# Nanobody replacements against an Erysipelothrix ASCH domain-containing protein

The target is an ASCH domain-containing protein from Erysipelothrix.

Target sequence: MKQTIDAFWDNFLKETKLENVQLHDAWAFGDSASLADDLASLTVKGIKTATASAYIEYVLDHEALPQVSDHALDIILDGQGQPVAVIRVTKVYVVPFLDVTPEHAYKEGEADRSLDSWRKIHHQYWQRTFEARGLAIEIDQIDVVCEEFEVVWHPQET

Starting nanobody, numbered sequentially along the chain: QVQLVESGGGLVQAGGSLRLSCAASGLTGDRPTIAWFRRAPGKEREFVAAINLSSDSTYYADSVKGRFTISRDHAKNTVSLQMNSLRPEDTAVYYCAAFVVTDSDSPSTLTSKLYWGQGTRVTVSA

The two are predicted to dock like this:
């Protein structure tokens, strides 16, 4: 079922009757449609409750870091740009790649949810995305922006 | 008030070296990152190198890796860009920038802002 972001947001407001909330941003996980679909599915299922991004990309793109807010909520998009969930960011912090914890890795919900899998997956991911951006960096030496979030709402399947 | 002042630009022959400095004052955030960007005539500003002042993590564009080194002097609150093996395509105005992150009410609220210096010209002659 296709839906605009605004229509999805309106349905969210109607079904939850939440007041004093605003749509902050809508975005997809990862760097491909397939990855975005997979990670959005994990999010809707409540398995994925955290994500990580490379700190330097906020500098390069002139973007603000994610912020915790009770009122400004985000919409997660799938690989086709379709809205699938409303989330609230609950925690944001910055650590070196090698200091990411097993707890964070578990919350990201990927593969066996271990730190070792998280490191392998994210090392490969950032190696790919930094190469695409023309960056020369040892992935083990980057700073990581870790976000935790909760699903506020998603449509119920019939 | 954050102020960034670049120095060290000039004219140099290909294969030569220059050292740029960025004097930063008024940095009040927790995890400032100092970056160098450059703008060649007729082109958009492009990233060159960065250093995170809390972790000492460094980042380089592929085009400068192995030739340029970014470093900091904790005592002087300055960041330097050592540029070796310079090429004519390195000719640009080099800008220092500061990405400042403030953690106002841990753990939950981070704010960020990017500040720019005025630039210093580097010309590399063939």
């Amino acid at each position: 079922m296709k839906q605009t972001i605004d229509a999805f947001w309106d349905n969210f407001l109607k079904e939850t009757k939440l007041e004093n909330v605003q749509l902050h941003d809508a975005w997809a996980f990862g760097d491909s449609a397939s990855l975005a679909d997979d990670l959005a599915s994990l999010t809707v299922k409540g398995i994925k409750t955290a994500t990580a991004s490379a700190y330097i990309e906020y500098v390069l793109d002139h973007e603000a870091l994610p912020q915790v807010s009770d009122h400004a909520l985000d919409i997660i998009l799938d690989g086709q740009g379709q809205p699938v969930a409303v989330i609230r960011v609950t925690k944001v912090y910055v650590v070196p790649f090698l200091d990411v914890t097993p707890e964070h890795a578990y919350k990201e919900g990927e593969a066996d949810r271990s730190l070792d899998s998280w490191r392998k997956i994210h090392h490969q991911y950032w190696q790919r995305t930094f190469e695409a951006r023309g960056l020369a960096i040892e992935i083990d030496q980057i700073d990581v922006v870790c976000e935790e979030f909760e699903v506020v709402w998603h449509p119920q399947e019939t | 008030q954050v102020q960034l002042v670049e120095s060290g630009g000039g004219l140099v022959q290909a294969g030569g070296s220059l050292r740029l400095s960025c004097a930063a004052s008024g940095l009040t955030g927790d995890r400032p990152t100092i970056a160098w960007f450059r703008r060649a005539p007729g082109k958009e500003r492009e990233f060159v190198a960065a250093i995170n002042l809390s972790s000492d993590s460094t980042y380089y564009a592929d085009s400068v890796k192995g030739r340029f080194t970014i470093s900091r002097d904790h005592a002087k609150n300055t960041v330097s860009l050592q540029m070796n093996s310079l090429r004519p395509e390195d000719t640009a105005v080099y800008y220092c920038a500061a990405f400042v992150v403030t953690d106002s009410d841990s753990p939950s609220t981070l704010t960020s802002k990017l500040y720019w210096g005025q630039g210093t010209r580097v010309t590399v002659s063939a």

All structures and binding outcomes described here are computed, not measured.

## S55R and F99Y

In the starting nanobody, the first parent, Ser55 in CDR2 hydrogen-bonds to target Asp143, and Phe99 in CDR3 lies against target Tyr55, Tyr58, Val59 and Leu65. Together, S55R and F99Y are predicted to improve binding, and the mutant becomes the parent.

Arg55 forms a salt bridge with target Asp143, rests on Pro96 and hydrogen-bonds to the Gln141 backbone. Tyr99 keeps most of the ring's packing and adds a hydrogen bond to the backbone of target Glu63. Either replacement could explain the gain, since each offers the target a suitable polar partner.

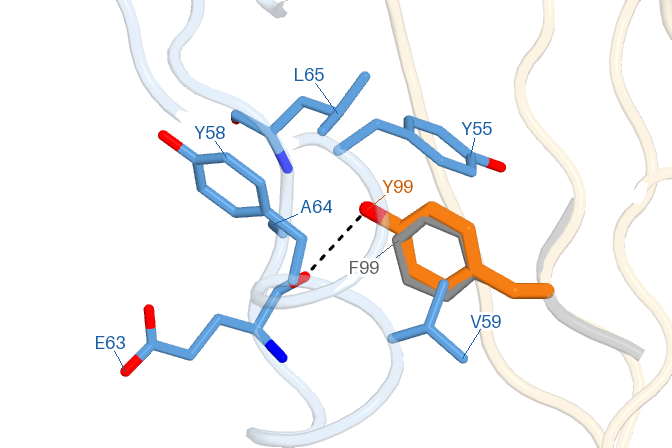
F99Y is shown near target Tyr55, Tyr58, Val59 and Glu63, with the old side chain gray, the new one orange and target residues blue. Throughout, dashed lines are the polar contacts of just the one model drawn; the text goes by what most predictions agree on, which may be fewer bonds.

## R55T and S112L

R55T replaces the arginine paired with target Asp143, and S112L replaces a CDR3 serine that grazes target Glu63, Ala64 and Leu65. This mutant is predicted to weaken binding greatly and is set aside.

Thr55 hardly reaches the target. Leu112 settles against target Tyr55 and Tyr58, while binder Thr33 and Tyr99 lose their hold on that Tyr55. The shorter residue at 55, crowding by the leucine, or both may be responsible, and a new salt bridge from binder Arg31 to target Asp143 does not compensate.

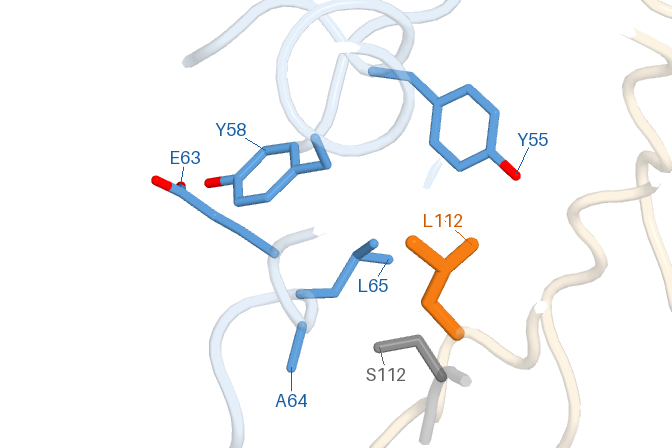
S112L is shown with target Tyr55, Tyr58, Glu63, Ala64 and Leu65.

## T109G

T109G removes a CDR3 side chain that has no stable contact with the target. Predicted binding is essentially unchanged, so the parent stays. Gly109 brushes target Val68, and binder Ser108 gains a backbone hydrogen bond with that residue. The added flexibility of glycine may offset any benefit.

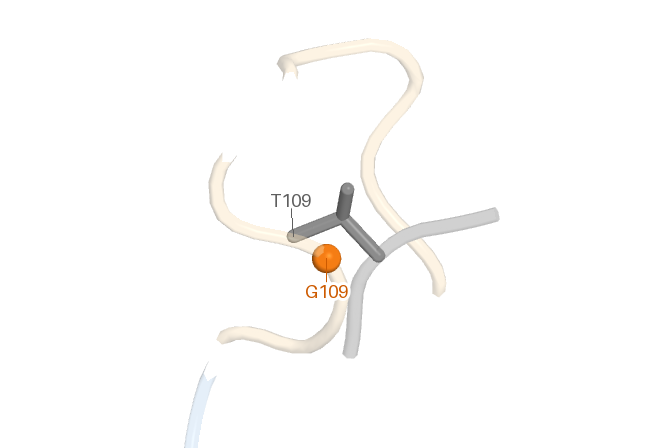
T109G is shown with no target residue near enough to draw.

## P32I

P32I changes a CDR1 proline that makes no lasting contact with the target. The replacement is predicted to strengthen binding and is carried forward.

Ile32 also stays off the target, but neighboring Arg31 trades a backbone hydrogen bond to target Tyr55 for packing against it, and gains a salt bridge with target Asp143. The effect is probably indirect, with the loop settling differently once the proline ring no longer constrains it.

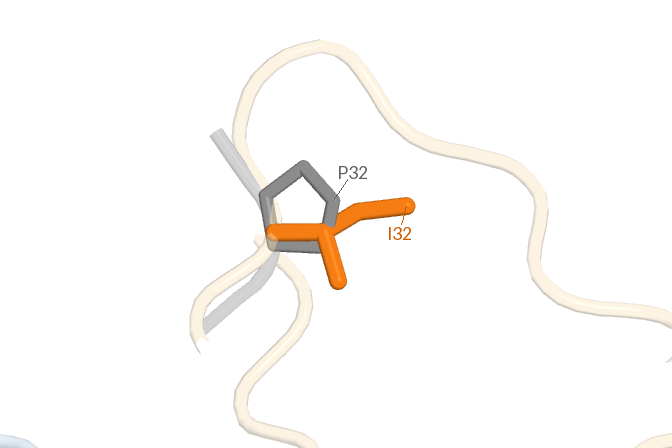
P32I is shown alone, as no target residue lies close enough to draw.

## S57N and L114M

Ser57 in CDR2 only skims target Gln141, while Leu114 in CDR3 rests on target His62. With S57N and L114M, binding is predicted to improve, and this mutant becomes the parent.

Asn57 hydrogen-bonds to the backbone of target Gln141, whereas Met114 has only marginal contact with target Val59 and His62. The longer reach of the amide is a plausible cause, although neither replacement is tested alone.

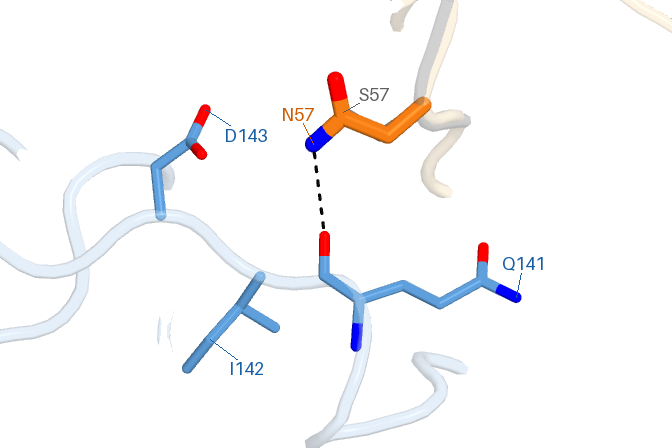
S57N is shown beside target Gln141, Ile142 and Asp143.

## N57E and Y99E

N57E replaces the amide bonded to the backbone of target Gln141. Y99E replaces the tyrosine that covers target Tyr55, Tyr58 and Val59 and bonds to the Glu63 backbone. The pair is predicted to impair binding severely and is dropped.

The mutant has no reliable modelled placement, so its contacts are unknown. Charged glutamate cannot donate a hydrogen bond to a backbone carbonyl, and it may be repelled near target Asp143 and Glu63.

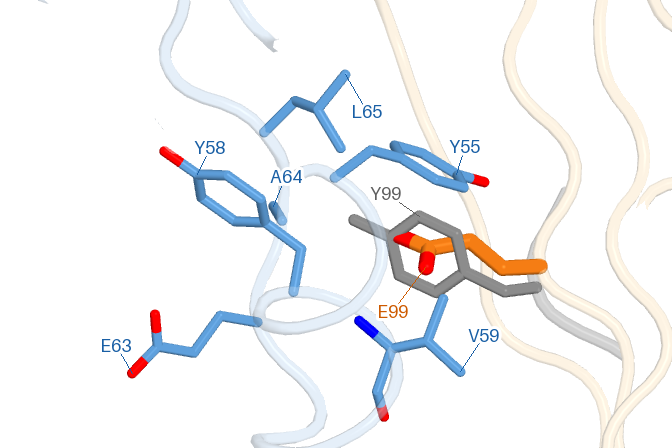
Y99E is shown with target Tyr55, Tyr58, Val59 and Glu63.

## Y59E

Y59E alters the CDR2 tyrosine that sits against target Ile56, Ile137 and Ile142 and hydrogen-bonds to the Asp143 backbone. It is predicted to weaken binding, and the parent is retained.

Glu59 still meets target Ile56 and Ile137 but loses Ile142 and the backbone bond. Hydrogen bonds from binder Arg31 and Thr33 also disappear. A carboxylate is probably a poor match for this hydrophobic patch beside an acidic residue.

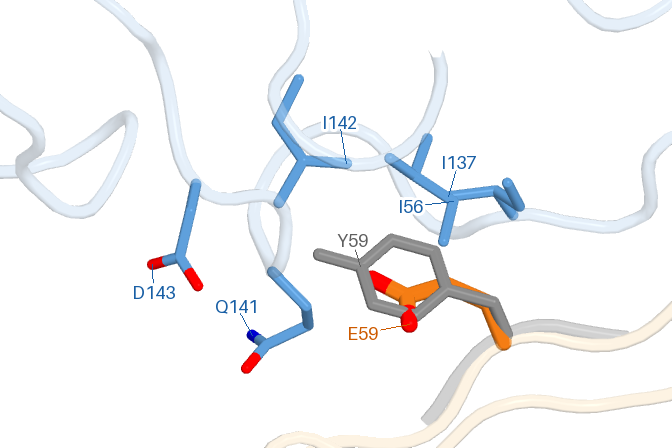
Y59E is shown among target Ile56, Ile137, Ile142 and Asp143.

## R31M and Y99V

Arg31 in CDR1 contacts target Tyr55 and Val94, bonds to the Val94 backbone and pairs with Asp143. Binder Tyr99 spans target Tyr55, Tyr58, Val59 and Glu63. Combining R31M with Y99V leaves predicted binding about the same, and the parent stays.

Met31 keeps the packing without the polar interactions, and Val99 reaches only target Val59. Elsewhere, binder Thr33, Tyr59 and Met114 gain contacts with target Tyr55, Asp143 and His62, respectively, which may balance the losses.

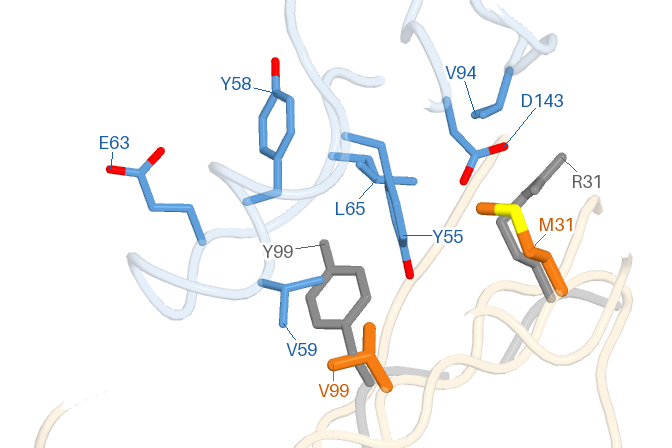
Y99V and R31M are shown with target Tyr55, Tyr58, Val59, Val94 and Asp143.

## T109S and T111Q

T109S and T111Q change CDR3 threonines that each lightly touch target Gln67. No appreciable change in binding is predicted, and neither is kept. Ser109 and Gln111 make similarly faint contact with that glutamine, suggesting that these side chains contribute little.

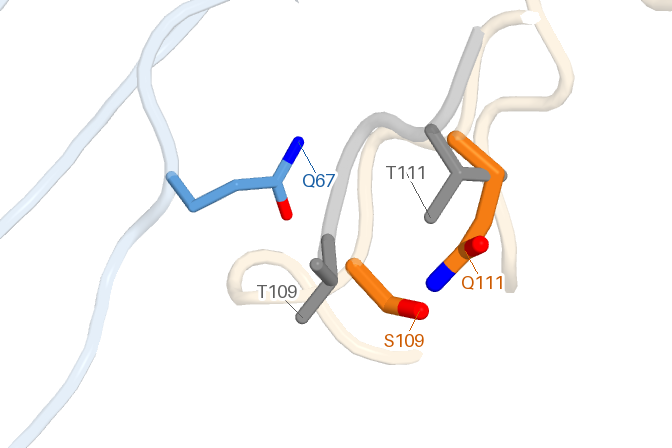
T109S and T111Q are shown near target Gln67.

## T33V and R55Y

Thr33 in CDR1 hydrogen-bonds to target Tyr55 and leans on Val59, while binder Arg55 engages target Pro96, Gln141 and Asp143. The mutant carrying T33V and R55Y is predicted to impair binding and is not adopted.

Val33 lies against target Tyr55 and Val59 but has no hydroxyl for the hydrogen bond. The binder's new tyrosine contacts target Pro96 and Asp143 without the salt bridge or the Gln141 bond. Packing apparently fails to replace the polar interactions, though each replacement's share is unresolved.

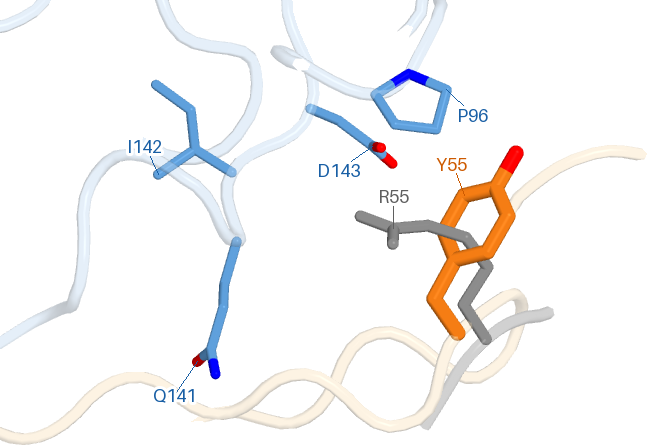
R55Y is shown with target Pro96, Gln141, Ile142 and Asp143.

## R31P and N57S

R31P replaces the arginine contacting target Tyr55, Val94 and Asp143, and N57S reverts the asparagine bonded to target Gln141. Binding is predicted to weaken, so the parent stands.

Pro31 retains only target Tyr55, Ser57 makes glancing contacts, and binder Val101 loses its packing against target Tyr55. Since the R31M mutant tolerates losing the arginine, the likelier causes are proline's restriction of the loop or the missing Asn57 bond.

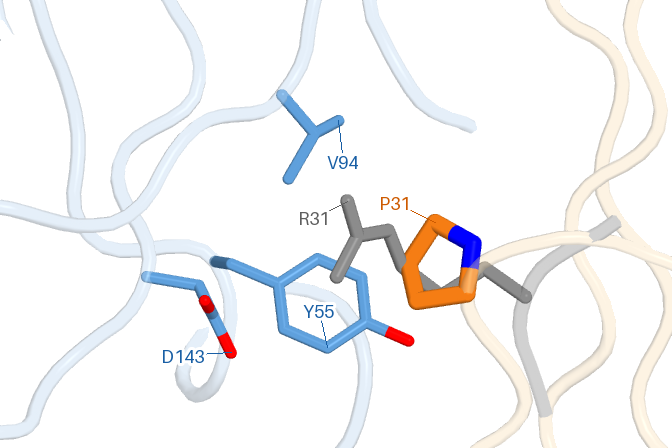
R31P is shown with target Tyr55, Val94 and Asp143.

## R31N and Y59K

R31N shortens the side chain reaching target Tyr55, Val94 and Asp143, and Y59K removes the ring lying on target Ile56, Ile137 and Ile142. These replacements are predicted to weaken binding sharply and are discarded.

Asn31 scarcely meets the target. Lys59 keeps target Ile56 and Ile137 but loses Ile142 and the Asp143 backbone bond, and binder Thr33 and Asn52 lose their hydrogen bonds. As with Y59E, a charge on the hydrophobic patch is a likely cost, to which Asn31 may add.

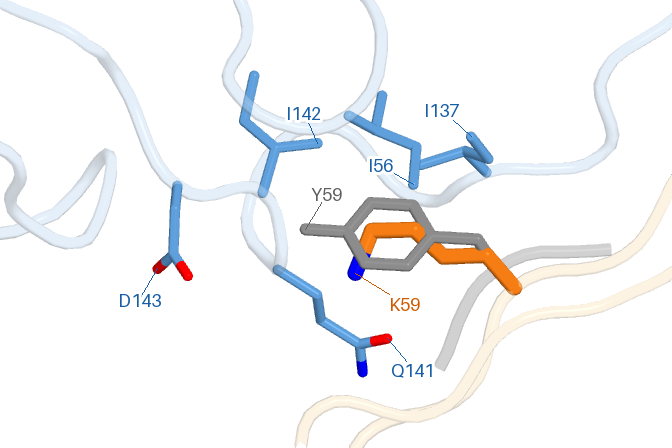
Y59K is shown among target Ile56, Ile137, Ile142 and Asp143.

## N52R and Y59W

Asn52 in CDR2 hydrogen-bonds to target Asp143, and binder Tyr59 bonds to that residue's backbone while covering the target's isoleucine patch. N52R with Y59W is predicted to impair binding greatly, leaving the parent in place.

Arg52 gains a salt bridge with target Asp143, but Trp59 loses the backbone bond and target Ile142. Binder Arg55 loses its bond to target Gln141, and framework Phe37 parts from target His62. The larger side chains may not fit a closely packed site, even with a favorable charge pair.

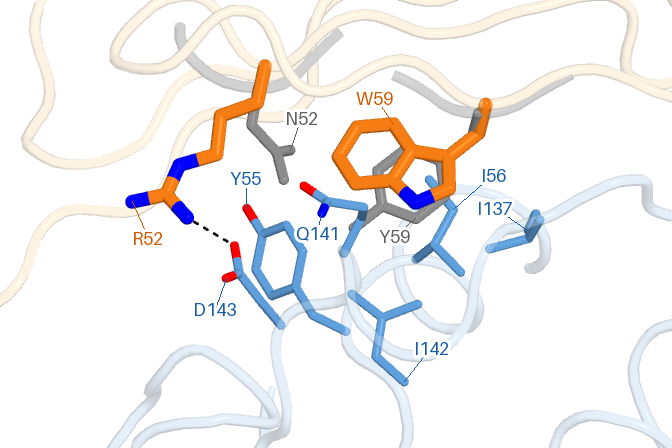
Y59W and N52R are shown with target Ile56, Ile137, Ile142 and Asp143.

## Y99H and V101R

Y99H changes the ring over target Tyr55, Tyr58 and Val59, and V101R changes a CDR3 valine nestled against target Tyr55 and Leu65. The combination is predicted to weaken binding severely and is not kept.

No dependable bound arrangement emerges. Because position 99 accepts valine in an earlier mutant, a long, charged arginine in the hydrophobic site at 101 is a reasonable suspect, but the polar histidine may also contribute.

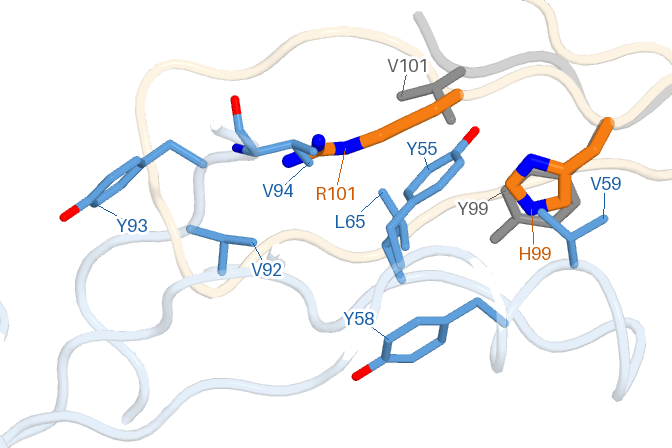
Y99H and V101R are laid onto the parent's pose, near target Tyr55, Tyr58, Val59 and Leu65.

## Y59K and M114V

Binder Tyr59 covers target Ile56, Ile137 and Ile142, whereas binder Met114 just reaches target Val59 and His62. With Y59K and M114V, binding is predicted to be heavily impaired, and the parent remains.

This mutant cannot be placed on the target with confidence. It shares Lys59 with another strongly disfavored mutant, which points to the loss of the tyrosine without excluding an effect of Val114.

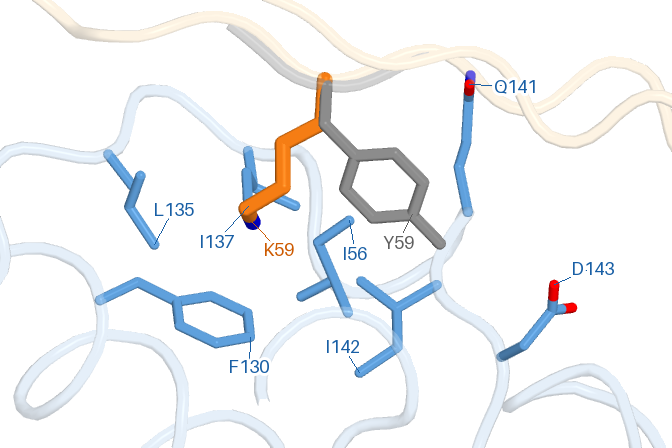
Y59K is laid onto the parent's pose, near target Ile56, Phe130, Leu135, Ile137 and Ile142.

## R31Y

R31Y puts an aromatic ring in place of the arginine that touches target Tyr55 and Val94 and pairs with Asp143. Predicted binding holds about level, and the parent is kept. Tyr31 preserves the packing and backbone hydrogen bond at target Val94, so the salt bridge from this position appears dispensable.

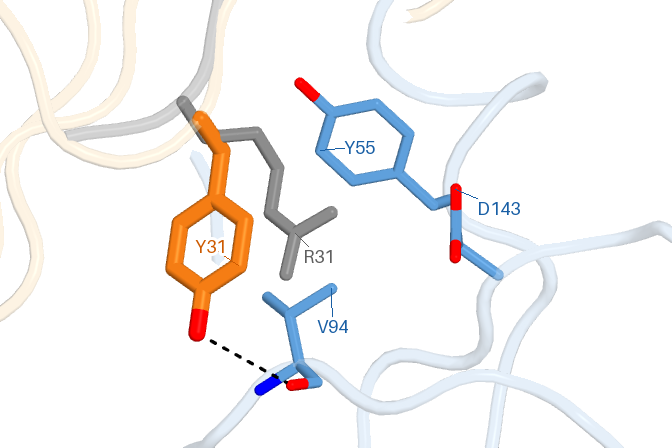
R31Y is shown beside target Tyr55, Val94 and Asp143.

## R31V

R31V substitutes a small branched side chain for the same arginine, which spans target Tyr55, Val94 and Asp143. It is predicted to leave binding much as it is and is not carried forward. Val31 contacts only target Tyr55. Binder Thr33 gains packing there and binder Tyr59 gains a hydrogen bond to target Asp143, possibly compensating as in the R31M mutant.

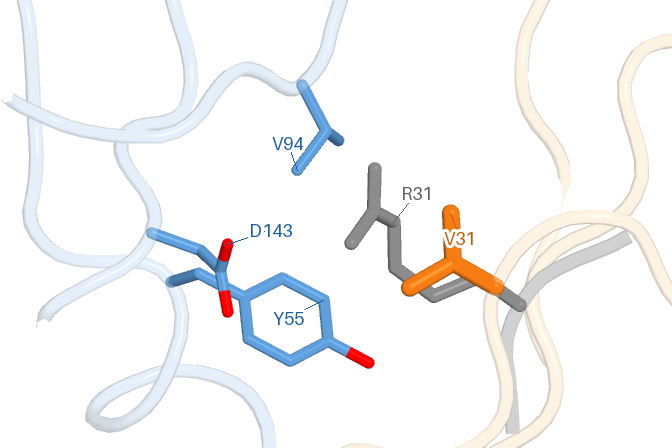
R31V is shown beside target Tyr55, Val94 and Asp143.

## The design with P32I, S55R, S57N, F99Y and L114M

The best design overall carries these five replacements. Together they are predicted to strengthen binding greatly over the starting nanobody, and the interface is modelled with confidence.

Final sequence: QVQLVESGGGLVQAGGSLRLSCAASGLTGDRITIAWFRRAPGKEREFVAAINLSRDNTYYADSVKGRFTISRDHAKNTVSLQMNSLRPEDTAVYYCAAYVVTDSDSPSTLTSKMYWGQGTRVTVSA

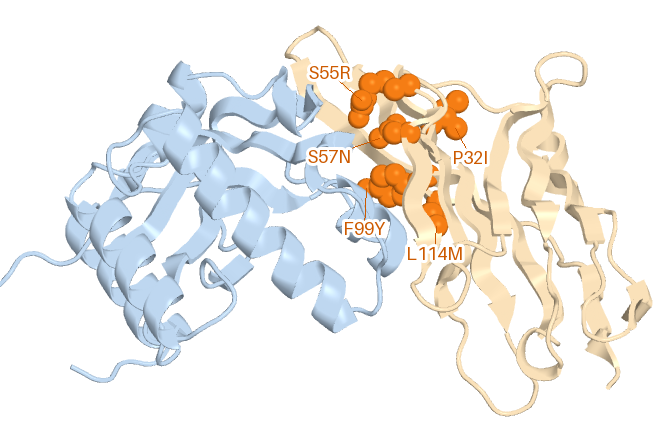
The final complex is shown with the target pale blue, the binder pale orange and the side chains that differ from the start as orange spheres.

In CDR2, the predictions favor tyrosine at binder position 59, where it covers target Ile56, Ile137 and Ile142 and bonds to the Asp143 backbone. Around it they favor hydrogen-bond donors directed at target Asp143 and the Gln141 backbone: the binder's Asn52, positively charged Arg55 and Asn57.

Against the target surface around Tyr55, Val59 and Leu65, the favored binder has a small hydroxyl-bearing residue at 33, tyrosine at 99 and a compact hydrophobic residue at 101, although valine at 99 is tolerated alongside R31M. Isoleucine is preferred to proline at 32, probably for loop shape. Binder Leu110 and framework Phe37, Phe47, Tyr60, Asp62, Lys65 and Trp116 complete the modelled interface, but alternatives there are untested. Binder positions 109 and 111 are permissive, and 31 accepts methionine, tyrosine or valine.

The predictions disfavor a charged residue at binder position 59. On the less direct evidence of paired replacements, they also argue against enlarging 52 and 59 together, placing glutamate at 57 and 99, giving up Arg55, and introducing proline at 31, arginine at 101 or leucine at 112.